A review of minibinder variants against a Halolactibacillus flagellar protein

A phenylalanine on one of the target's helices stands out in this site, its ring surrounded by binder side chains. The target is a flagellar protein from Halolactibacillus, possibly a single domain of it, and the binder is a 74-residue minibinder that contacts it with two helices. Nothing here is measured: all structures and all effects on binding are computed predictions.

The target sequence is: MGIDINPLPKQAMLPSTRQIKEPLKPSQTFQSVLQQKKSVLTLTKHAQERMVERNIVLNQEKWQSIATQVEKAKQKGITDSLVLTNEAALVVSAKNQTVITMMDRQEASEKIFTNINGTIIID

The starting binder sequence is: SLIERFLADGRAFQRRFFAEERATFGRMRADARRRNGRLVAEIREWERDFLGDHRDLFLEVEREYIAAVRAAEQ

Predicted complex (target, then binder):
Amino acid sequence: MGIDINPLPKQAMLPSTRQIKEPLKPSQTFQSVLQQKKSVLTLTKHAQERMVERNIVLNQEKWQSIATQVEKAKQKGITDSLVLTNEAALVVSAKNQTVITMMDRQEASEKIFTNINGTIIID
Amino acid sequence: SLIERFLADGRAFQRRFFAEERATFGRMRADARRRNGRLVAEIREWERDFLGDHRDLFLEVEREYIAAVRAAEQ
Repeated sequence: MGIDINPLPKQAMLPSTRQIKEPLKPSQTFQSVLQQKKSVLTLTKHAQERMVERNIVLNQEKWQSIATQVEKAKQKGITDSLVLTNEAALVVSAKNQTVITMMDRQEASEKIFTNINGTIIID
Repeated sequence: SLIERFLADGRAFQRRFFAEERATFGRMRADARRRNGRLVAEIREWERDFLGDHRDLFLEVEREYIAAVRAAEQ
């Protein structure tokens, strides 16, 4: 597989490693273990396919900004967010830190988004 | 056992998770139906991959916990 000119967004899918990974303890609950694994913004298979299909390129700094703002939105109780960048619009489950789908800005301008309780603009 | 308790609690969480997320995607589809049949099909694809990816994640959490407990037992 050759490297194309559009960097893949997998940079935002790097494993969650906010701290040194610690061994799981028998006292941990399912939710606590899940939380350890879900601390980084990830893309669904669908979102990854759309990014390739639409030739959407977001550099690492932009992915980091998106991840940071999605986390802030989650802390404020936002569950589903529309993220707008110059390159793309992303539908994100902030609650689950997961990019559901992605589209270019022209496609986004023709859609009406519902069940969104937050909007994040990244320049 | 520790494993049985972990799995029972996790599966209760998973039942709630899937019920809530299916309802969310269902509302998205209901609203889309009045506007664009193609969008309904798109939201079904969004849902399939979202729920499938989370199902895989939950299985991974279970496997890692079981492995950790068994390693501690030798």

That phenylalanine is the target's F30. With V33 and L34 it forms a hydrophobic patch, covered by the binder's F6, F13, F58 and V61. A second patch, around the target's T98 and I100, receives the binder's F25, W46 and F50. Target lysines, including K37, K45, K95 and K111, pair with acidic binder residues. Each variant is compared with the template, meaning the best design so far, which at first is the starting sequence.

With E20N, in the binder's first helix, binding is expected to decrease relative to the template. The glutamate forms a salt bridge with the target's K95, whereas the shorter, neutral asparagine finds no stable partner. The binder's D49 picks up a contact with target K45 elsewhere. Losing the charge pair is a plausible cause, though it may matter only where the pair is well formed, as it is in this template. E20 is retained.

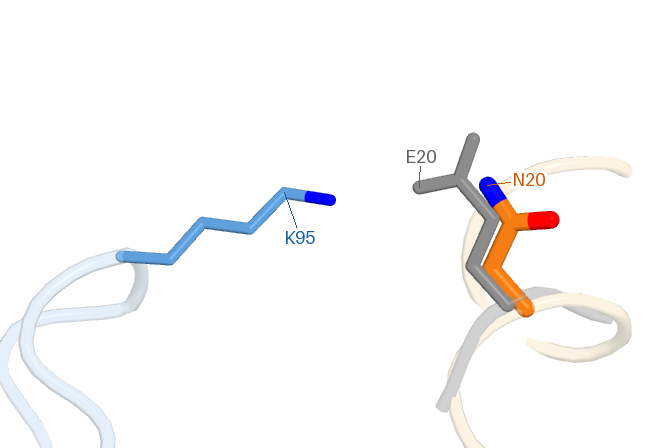
E20N beside the target's K95, with the old side chain in gray, the new one in orange and target residues in blue. Here and below, any dashes link polar atoms that lie close in one sampled model; the text counts only contacts that most of the models share.

If you make H54Y and E64D together in the second helix, predicted binding goes up. The histidine only rests against the target's T98. The tyrosine keeps that contact, reaches the target's K38, and forms hydrogen bonds with T98 and the backbone of N96. At binder position 64, aspartate preserves the contact and salt bridge that glutamate makes with target K37. Elsewhere, the binder's D53 loses its salt bridge to target K45.

A larger ring tipped with a hydroxyl suits a spot that offers both surface to cover and polar partners, so the tyrosine is the likelier source of the gain. Neither mutation is tested alone, however, so the credit belongs to the pair. Both enter the template.

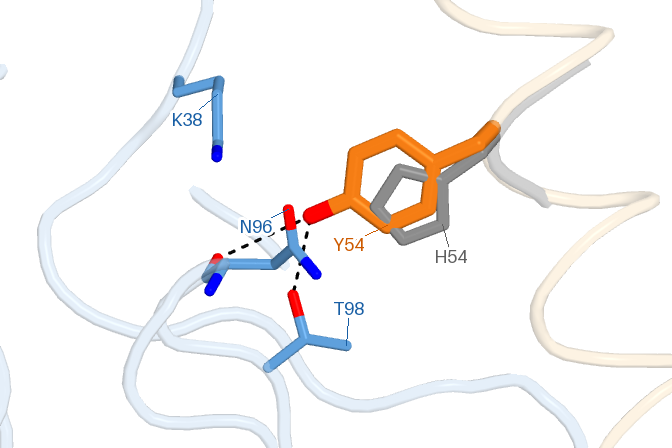
H54Y with the target's K38, N96 and T98.

For E45D with A72P, both in the second helix, the predicted outcome is a wash. The binder's E45 lies against the target's H46, and the shorter aspartate gives up that contact. A72 only grazes the target's P26, and proline makes no lasting contact. Proline usually disrupts a helix, but so near the chain's end there is probably little to disrupt. Neither mutation is kept.

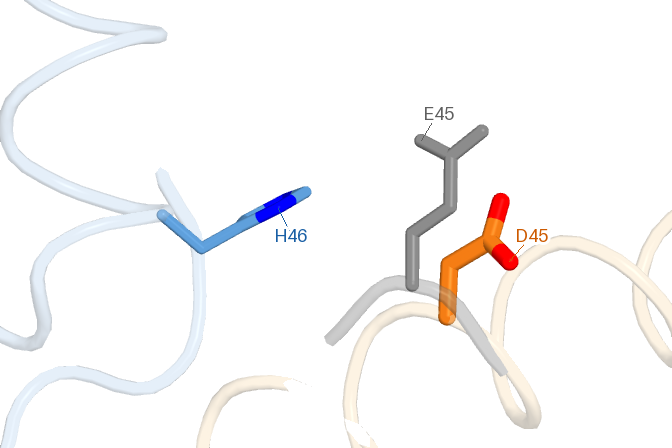
E45D near the target's H46.

With L2Q, at the start of the first helix, binding is expected to stay level with the template. Leucine just brushes the target's P26, while glutamine settles against it more fully. A little extra contact at this edge of the interface seems to count for little, and L2 stays.

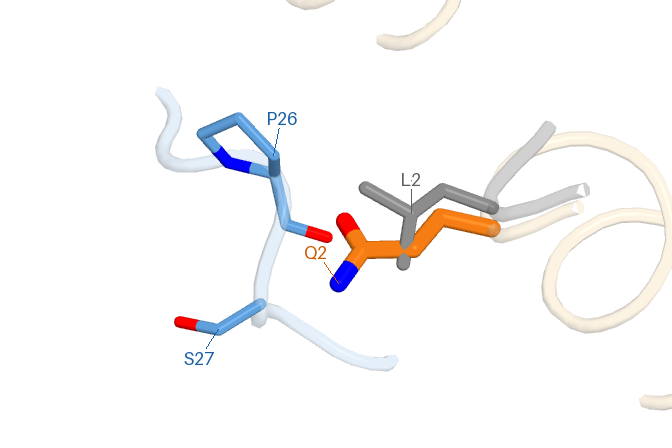
L2Q with the target's P26 and S27.

Make L39M, early in the second helix, and predicted binding rises. Leucine hardly reaches the target's K111, but the longer, unbranched methionine lies against it. Lysine has a hydrocarbon stem beneath its charge, which makes it a reasonable partner for a flexible nonpolar side chain. In addition, the binder's R35 now contacts target T114, and its D53 regains the salt bridge to target K45. The gain may come from these wider adjustments as much as from the methionine's own contact. M39 joins Y54 and D64 in the template.

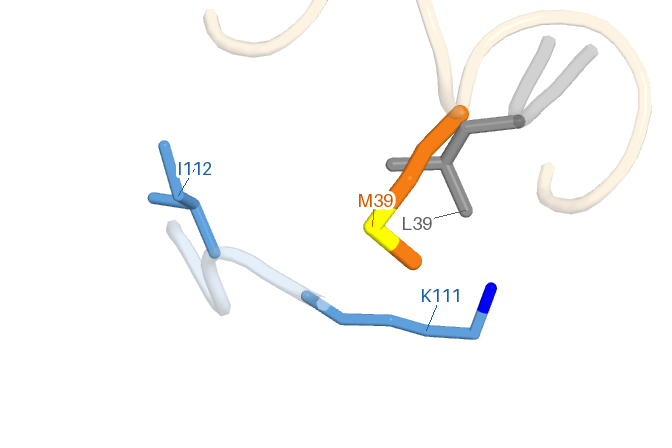
L39M with the target's K111 and I112.

For A68L, toward the end of the second helix, the prediction is neither gain nor loss. Alanine touches only the target's L24, whereas leucine extends along L24, K25 and P26. Meanwhile the neighboring binder residue V69 loses its contact with P26. The larger side chain may simply trade one contact with this loop for another, and it is not adopted.

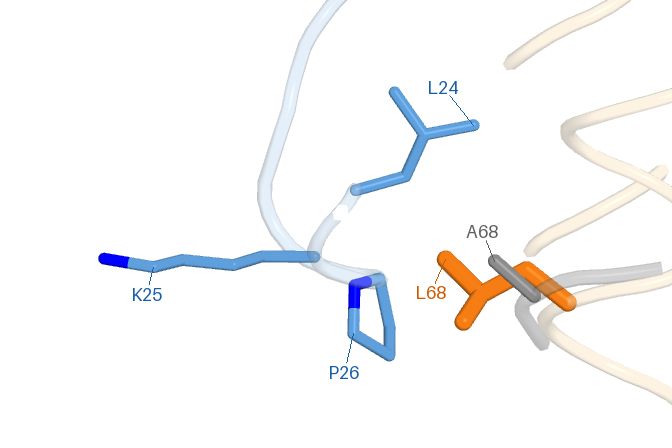
A68L alongside the target's L24, K25 and P26.

Once R27Y is introduced in the first helix, binding is expected to match the template. Arginine and tyrosine both make only glancing contact with the target's N115, and the binder's D53 slips away from target T44 elsewhere. Exchanging a positive charge for an aromatic ring probably matters little where neither engages the target. R27 remains.

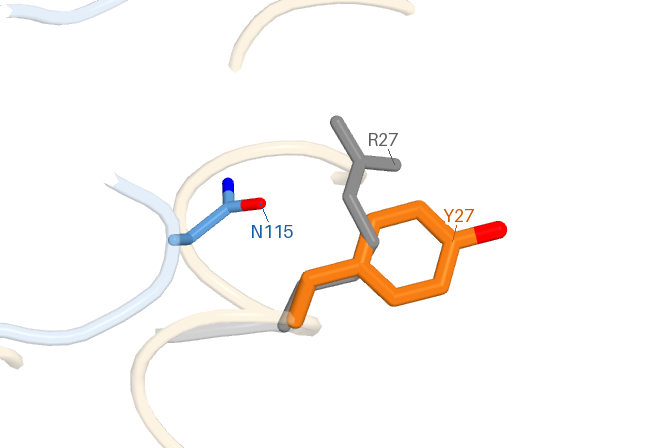
R27Y near the target's N115.

If you make F13Y in the first helix, predicted binding stays put. Both rings sit against the target's F30, Q31 and L34. The hydrophobic patch apparently accommodates the added hydroxyl, but offers it no new hydrogen bond. The template keeps phenylalanine.

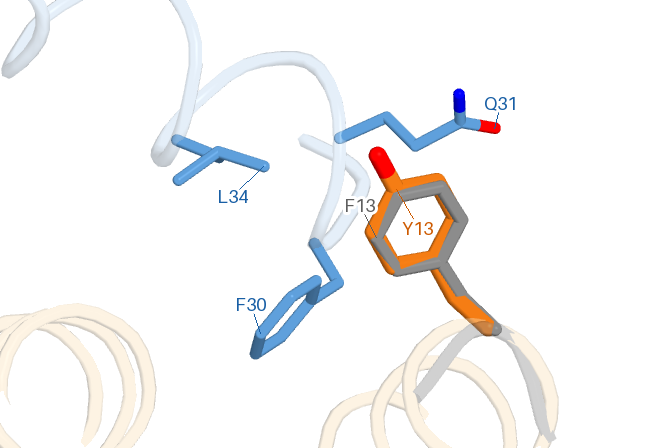
F13Y against the target's F30, Q31 and L34.

For A32F in the first helix, combined with R38H in the loop between the helices, the predicted outcome is a large loss. Alanine has no stable target contact, and phenylalanine gains one with the target's I112. Neither arginine nor histidine at binder position 38 engages the target. Elsewhere, the binder's R35 loses its contact with target T114, and Y54 no longer rests on target T98.

These contact changes do not readily explain so large a drop. The bulky ring may displace the helix, or the loop mutation may alter how the two helices sit together, but the variant cannot separate these possibilities. Both mutations are discarded.

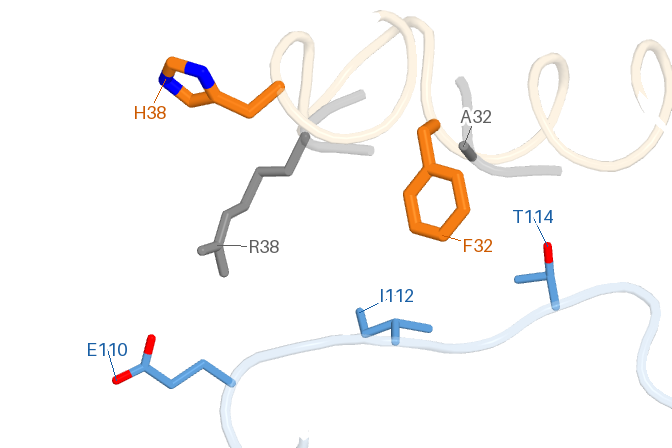
A32F and R38H, shown with the target's E110, I112 and T114.

With D56E in the second helix, expected binding holds level. Although D56 pairs with the target's K45 in the starting design, it has no steady partner in the current template, and the longer glutamate finds none either. The salt bridge from binder D53 to K45 also drops out, at no evident cost. D56 stays.

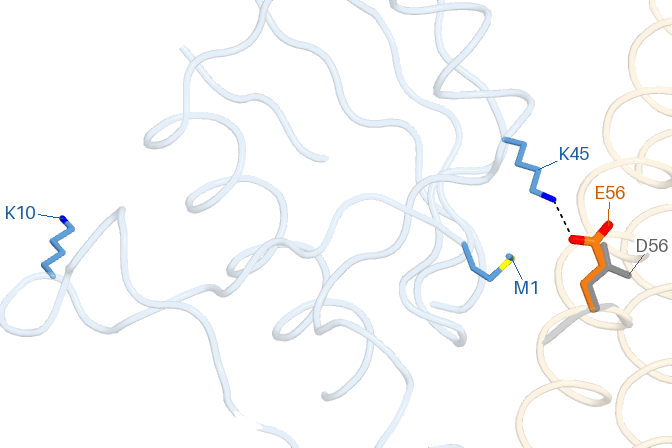
D56E with the target's M1, K10 and K45.

Make D31E in the first helix, and predicted binding is about the same. Either acid touches the target's T114. The binder's M28 gains a contact with target D80 and a backbone hydrogen bond to T114, and its F6 reaches target Q28, while its R35 loses T114. The contacts seem to be redistributed with no net benefit, so the mutation is left out.

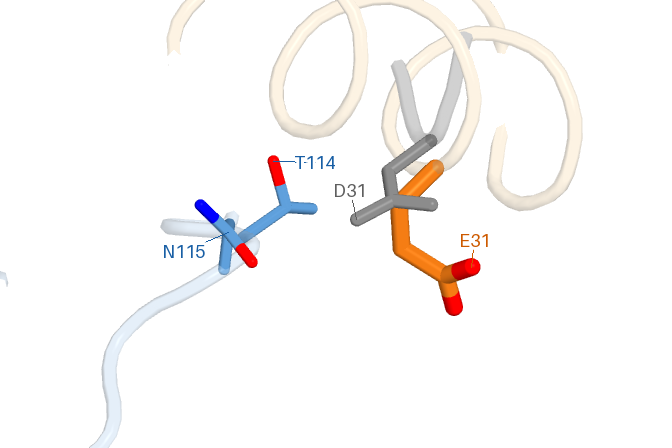
D31E with the target's T114 and N115.

For E42D in the second helix, the computed result is a wash. Glutamate forms a salt bridge with the target's K111 but also sits near the like charge of target E107. The shorter aspartate escapes that repulsion and keeps only a faint contact with K111. The binder's D53 also loses its contact with target T44 and its salt bridge to K45. Giving up an attraction and a repulsion together may roughly cancel. E42 is retained.

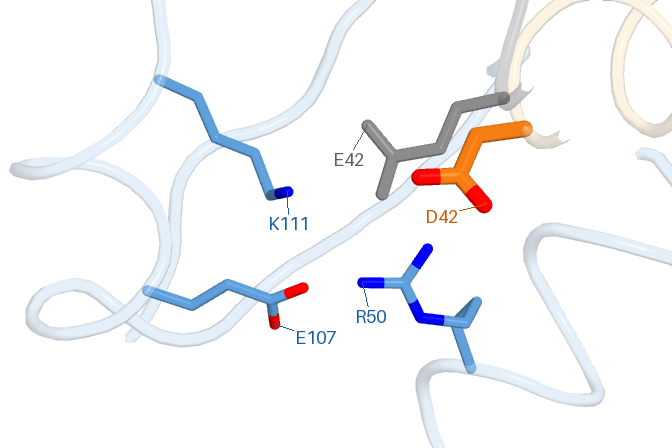
E42D among the target's R50, E107 and K111.

With M39A, binding is expected to stay level with the template. Alanine cannot reach the target's K111, and the binder's R35 loses its contact with target T114. This tempers the reading of L39M: if those contacts were the whole benefit, removing them should hurt. Relief from some awkward fit of the branched leucine would be consistent with both results, although the contacts do not show it. M39 stays.

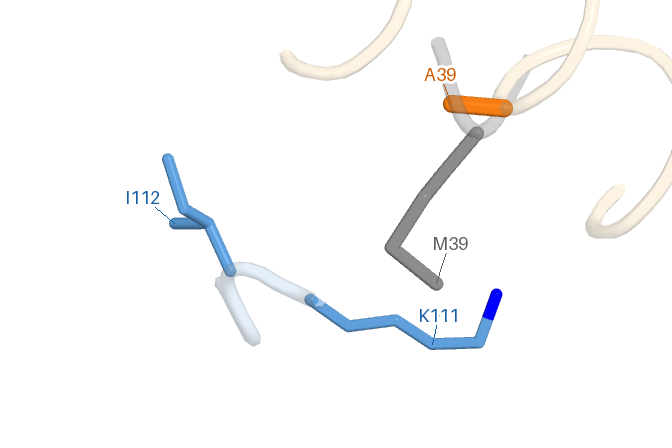
M39A with the target's K111 and I112.

If you combine E20A in the first helix with E45F in the second, predicted binding holds steady. In this template E20 only skims the target's K95, as does alanine. Phenylalanine at binder position 45 loses the glutamate's contact with target H46, and the binder's D53 loses its T44 contact and K45 salt bridge.

The contrast with E20N may reflect the template, since E20 no longer has a salt bridge to lose and the binder's E21 now pairs with K95. The second mutation prevents a clean comparison, however. Neither is carried forward.

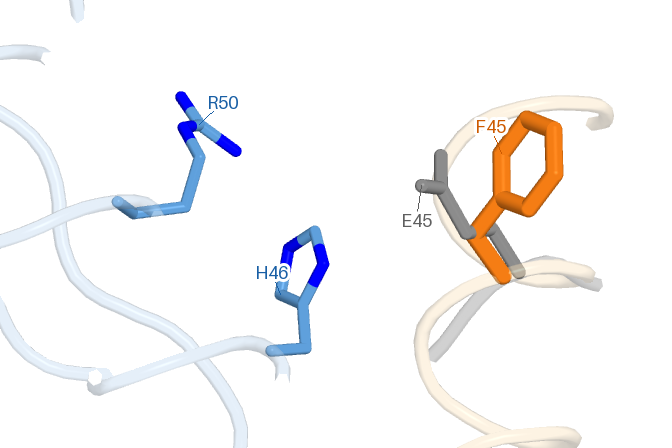
E45F with the target's H46 and R50.

For R27L in the first helix with D53Y in the second, the predicted outcome is no real change. Leucine, like arginine, only grazes the target's N115. D53 touches the target's T44 and K45, with a salt bridge to K45 and a hydrogen bond to its backbone, and tyrosine exchanges all of this for a contact with target T42. The binder's Y54 and L57 both lose target K38, while Y54 gains contact with N96. This region appears to accept more than one arrangement, and the template is unchanged.

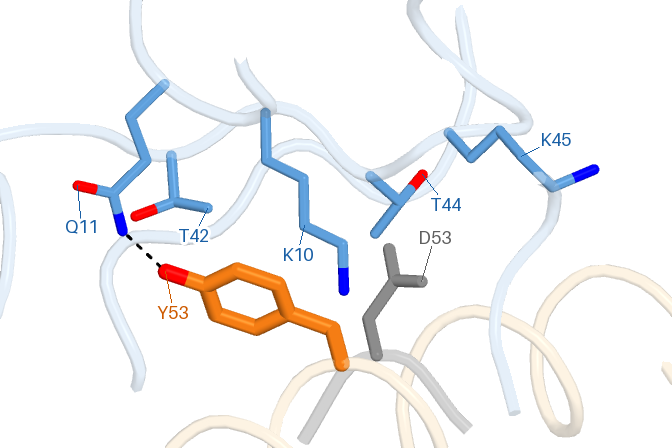
D53Y with the target's K10, Q11, T42, T44 and K45.

With D31A, binding is expected to remain where it is. Alanine still touches the target's T114. As with D31E, the binder's M28 gains a backbone hydrogen bond to T114 while its R35 loses contact there. Together the two variants suggest that neither charge nor length is important at binder position 31. D31 remains.

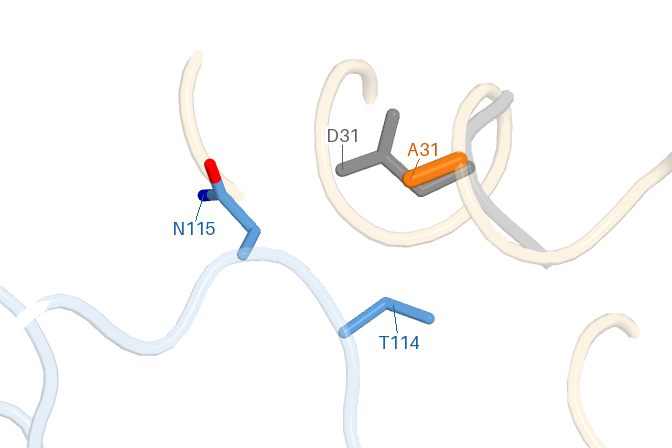
D31A with the target's T114 and N115.

Make F58M in the second helix, and predicted binding stays put. Methionine meets the target's F30 and L34, just as phenylalanine does. The binder's D9 gains a hydrogen bond to the F30 backbone, and its L2 gains contact with target P26 as V69 loses it. This position seems to be served by nonpolar bulk, with or without a ring. F58 is kept.

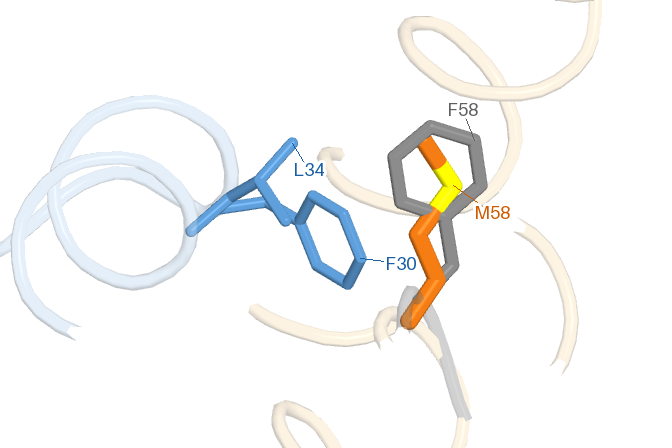
F58M against the target's F30 and L34.

For L2Y together with F58M, the predicted outcome is a wash. Tyrosine lies against the target's P26, which leucine only brushes, and methionine again covers F30 and L34. The hydrogen bond from binder D9 reappears, while the binder's D53 loses target T44 and its V69 loses P26. As with L2Q, fuller contact from position 2 brings no evident benefit. Neither mutation is adopted.

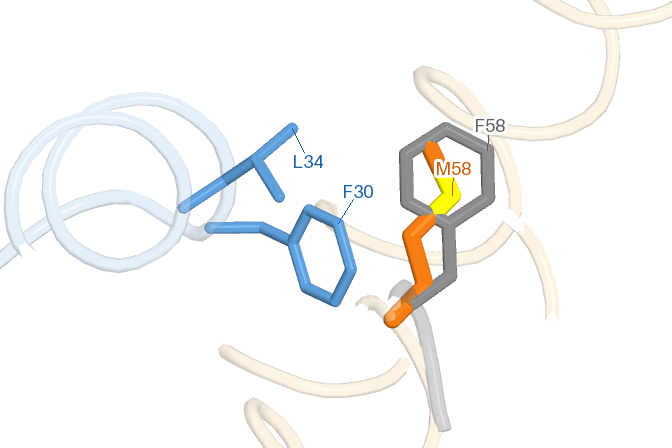
F58M in the double variant, with the target's F30 and L34.

The best design overall carries L39M, H54Y and E64D. It is predicted to bind far better than the starting design, and its interface is modelled with confidence.

Its sequence is: SLIERFLADGRAFQRRFFAEERATFGRMRADARRRNGRMVAEIREWERDFLGDYRDLFLEVERDYIAAVRAAEQ

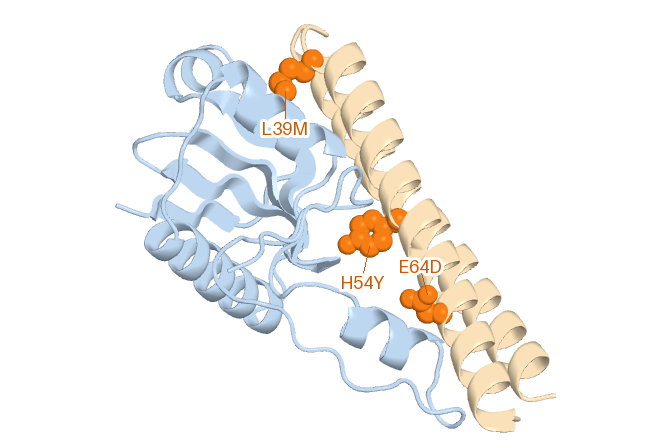
The whole final complex, with the target in pale blue, the binder in pale orange and the side chains that differ from the start as orange spheres.

The predictions favor a binder that covers both of the target's hydrophobic patches. Around target F30, V33 and L34, that means nonpolar side chains at binder positions 6, 13, 57, 58 and 61, with tyrosine acceptable at 13 and methionine at 58. Around target T98 and I100, it means the aromatic F25, W46 and F50. Apart from positions 13 and 58, this advice rests on modelled contacts, since the others are never mutated.

Between the patches, the predictions favor tyrosine at binder position 54, where it can form hydrogen bonds with target T98 and the N96 backbone, although its benefit is seen only alongside E64D. At position 39, near target K111, methionine is preferred to leucine, and alanine does about as well as methionine. Acids at binder positions 21, 60 and 64 complement target K95 and K37, while the salt bridges to K45 and K111 appear dispensable.

Extra contact with the target's L24 to P26 loop brings no predicted gain, nor do the substitutions tried at binder positions 27 and 31. The changes to avoid are E20N where the glutamate is paired with target K95, and above all the combination of A32F and R38H near the turn between the binder's helices.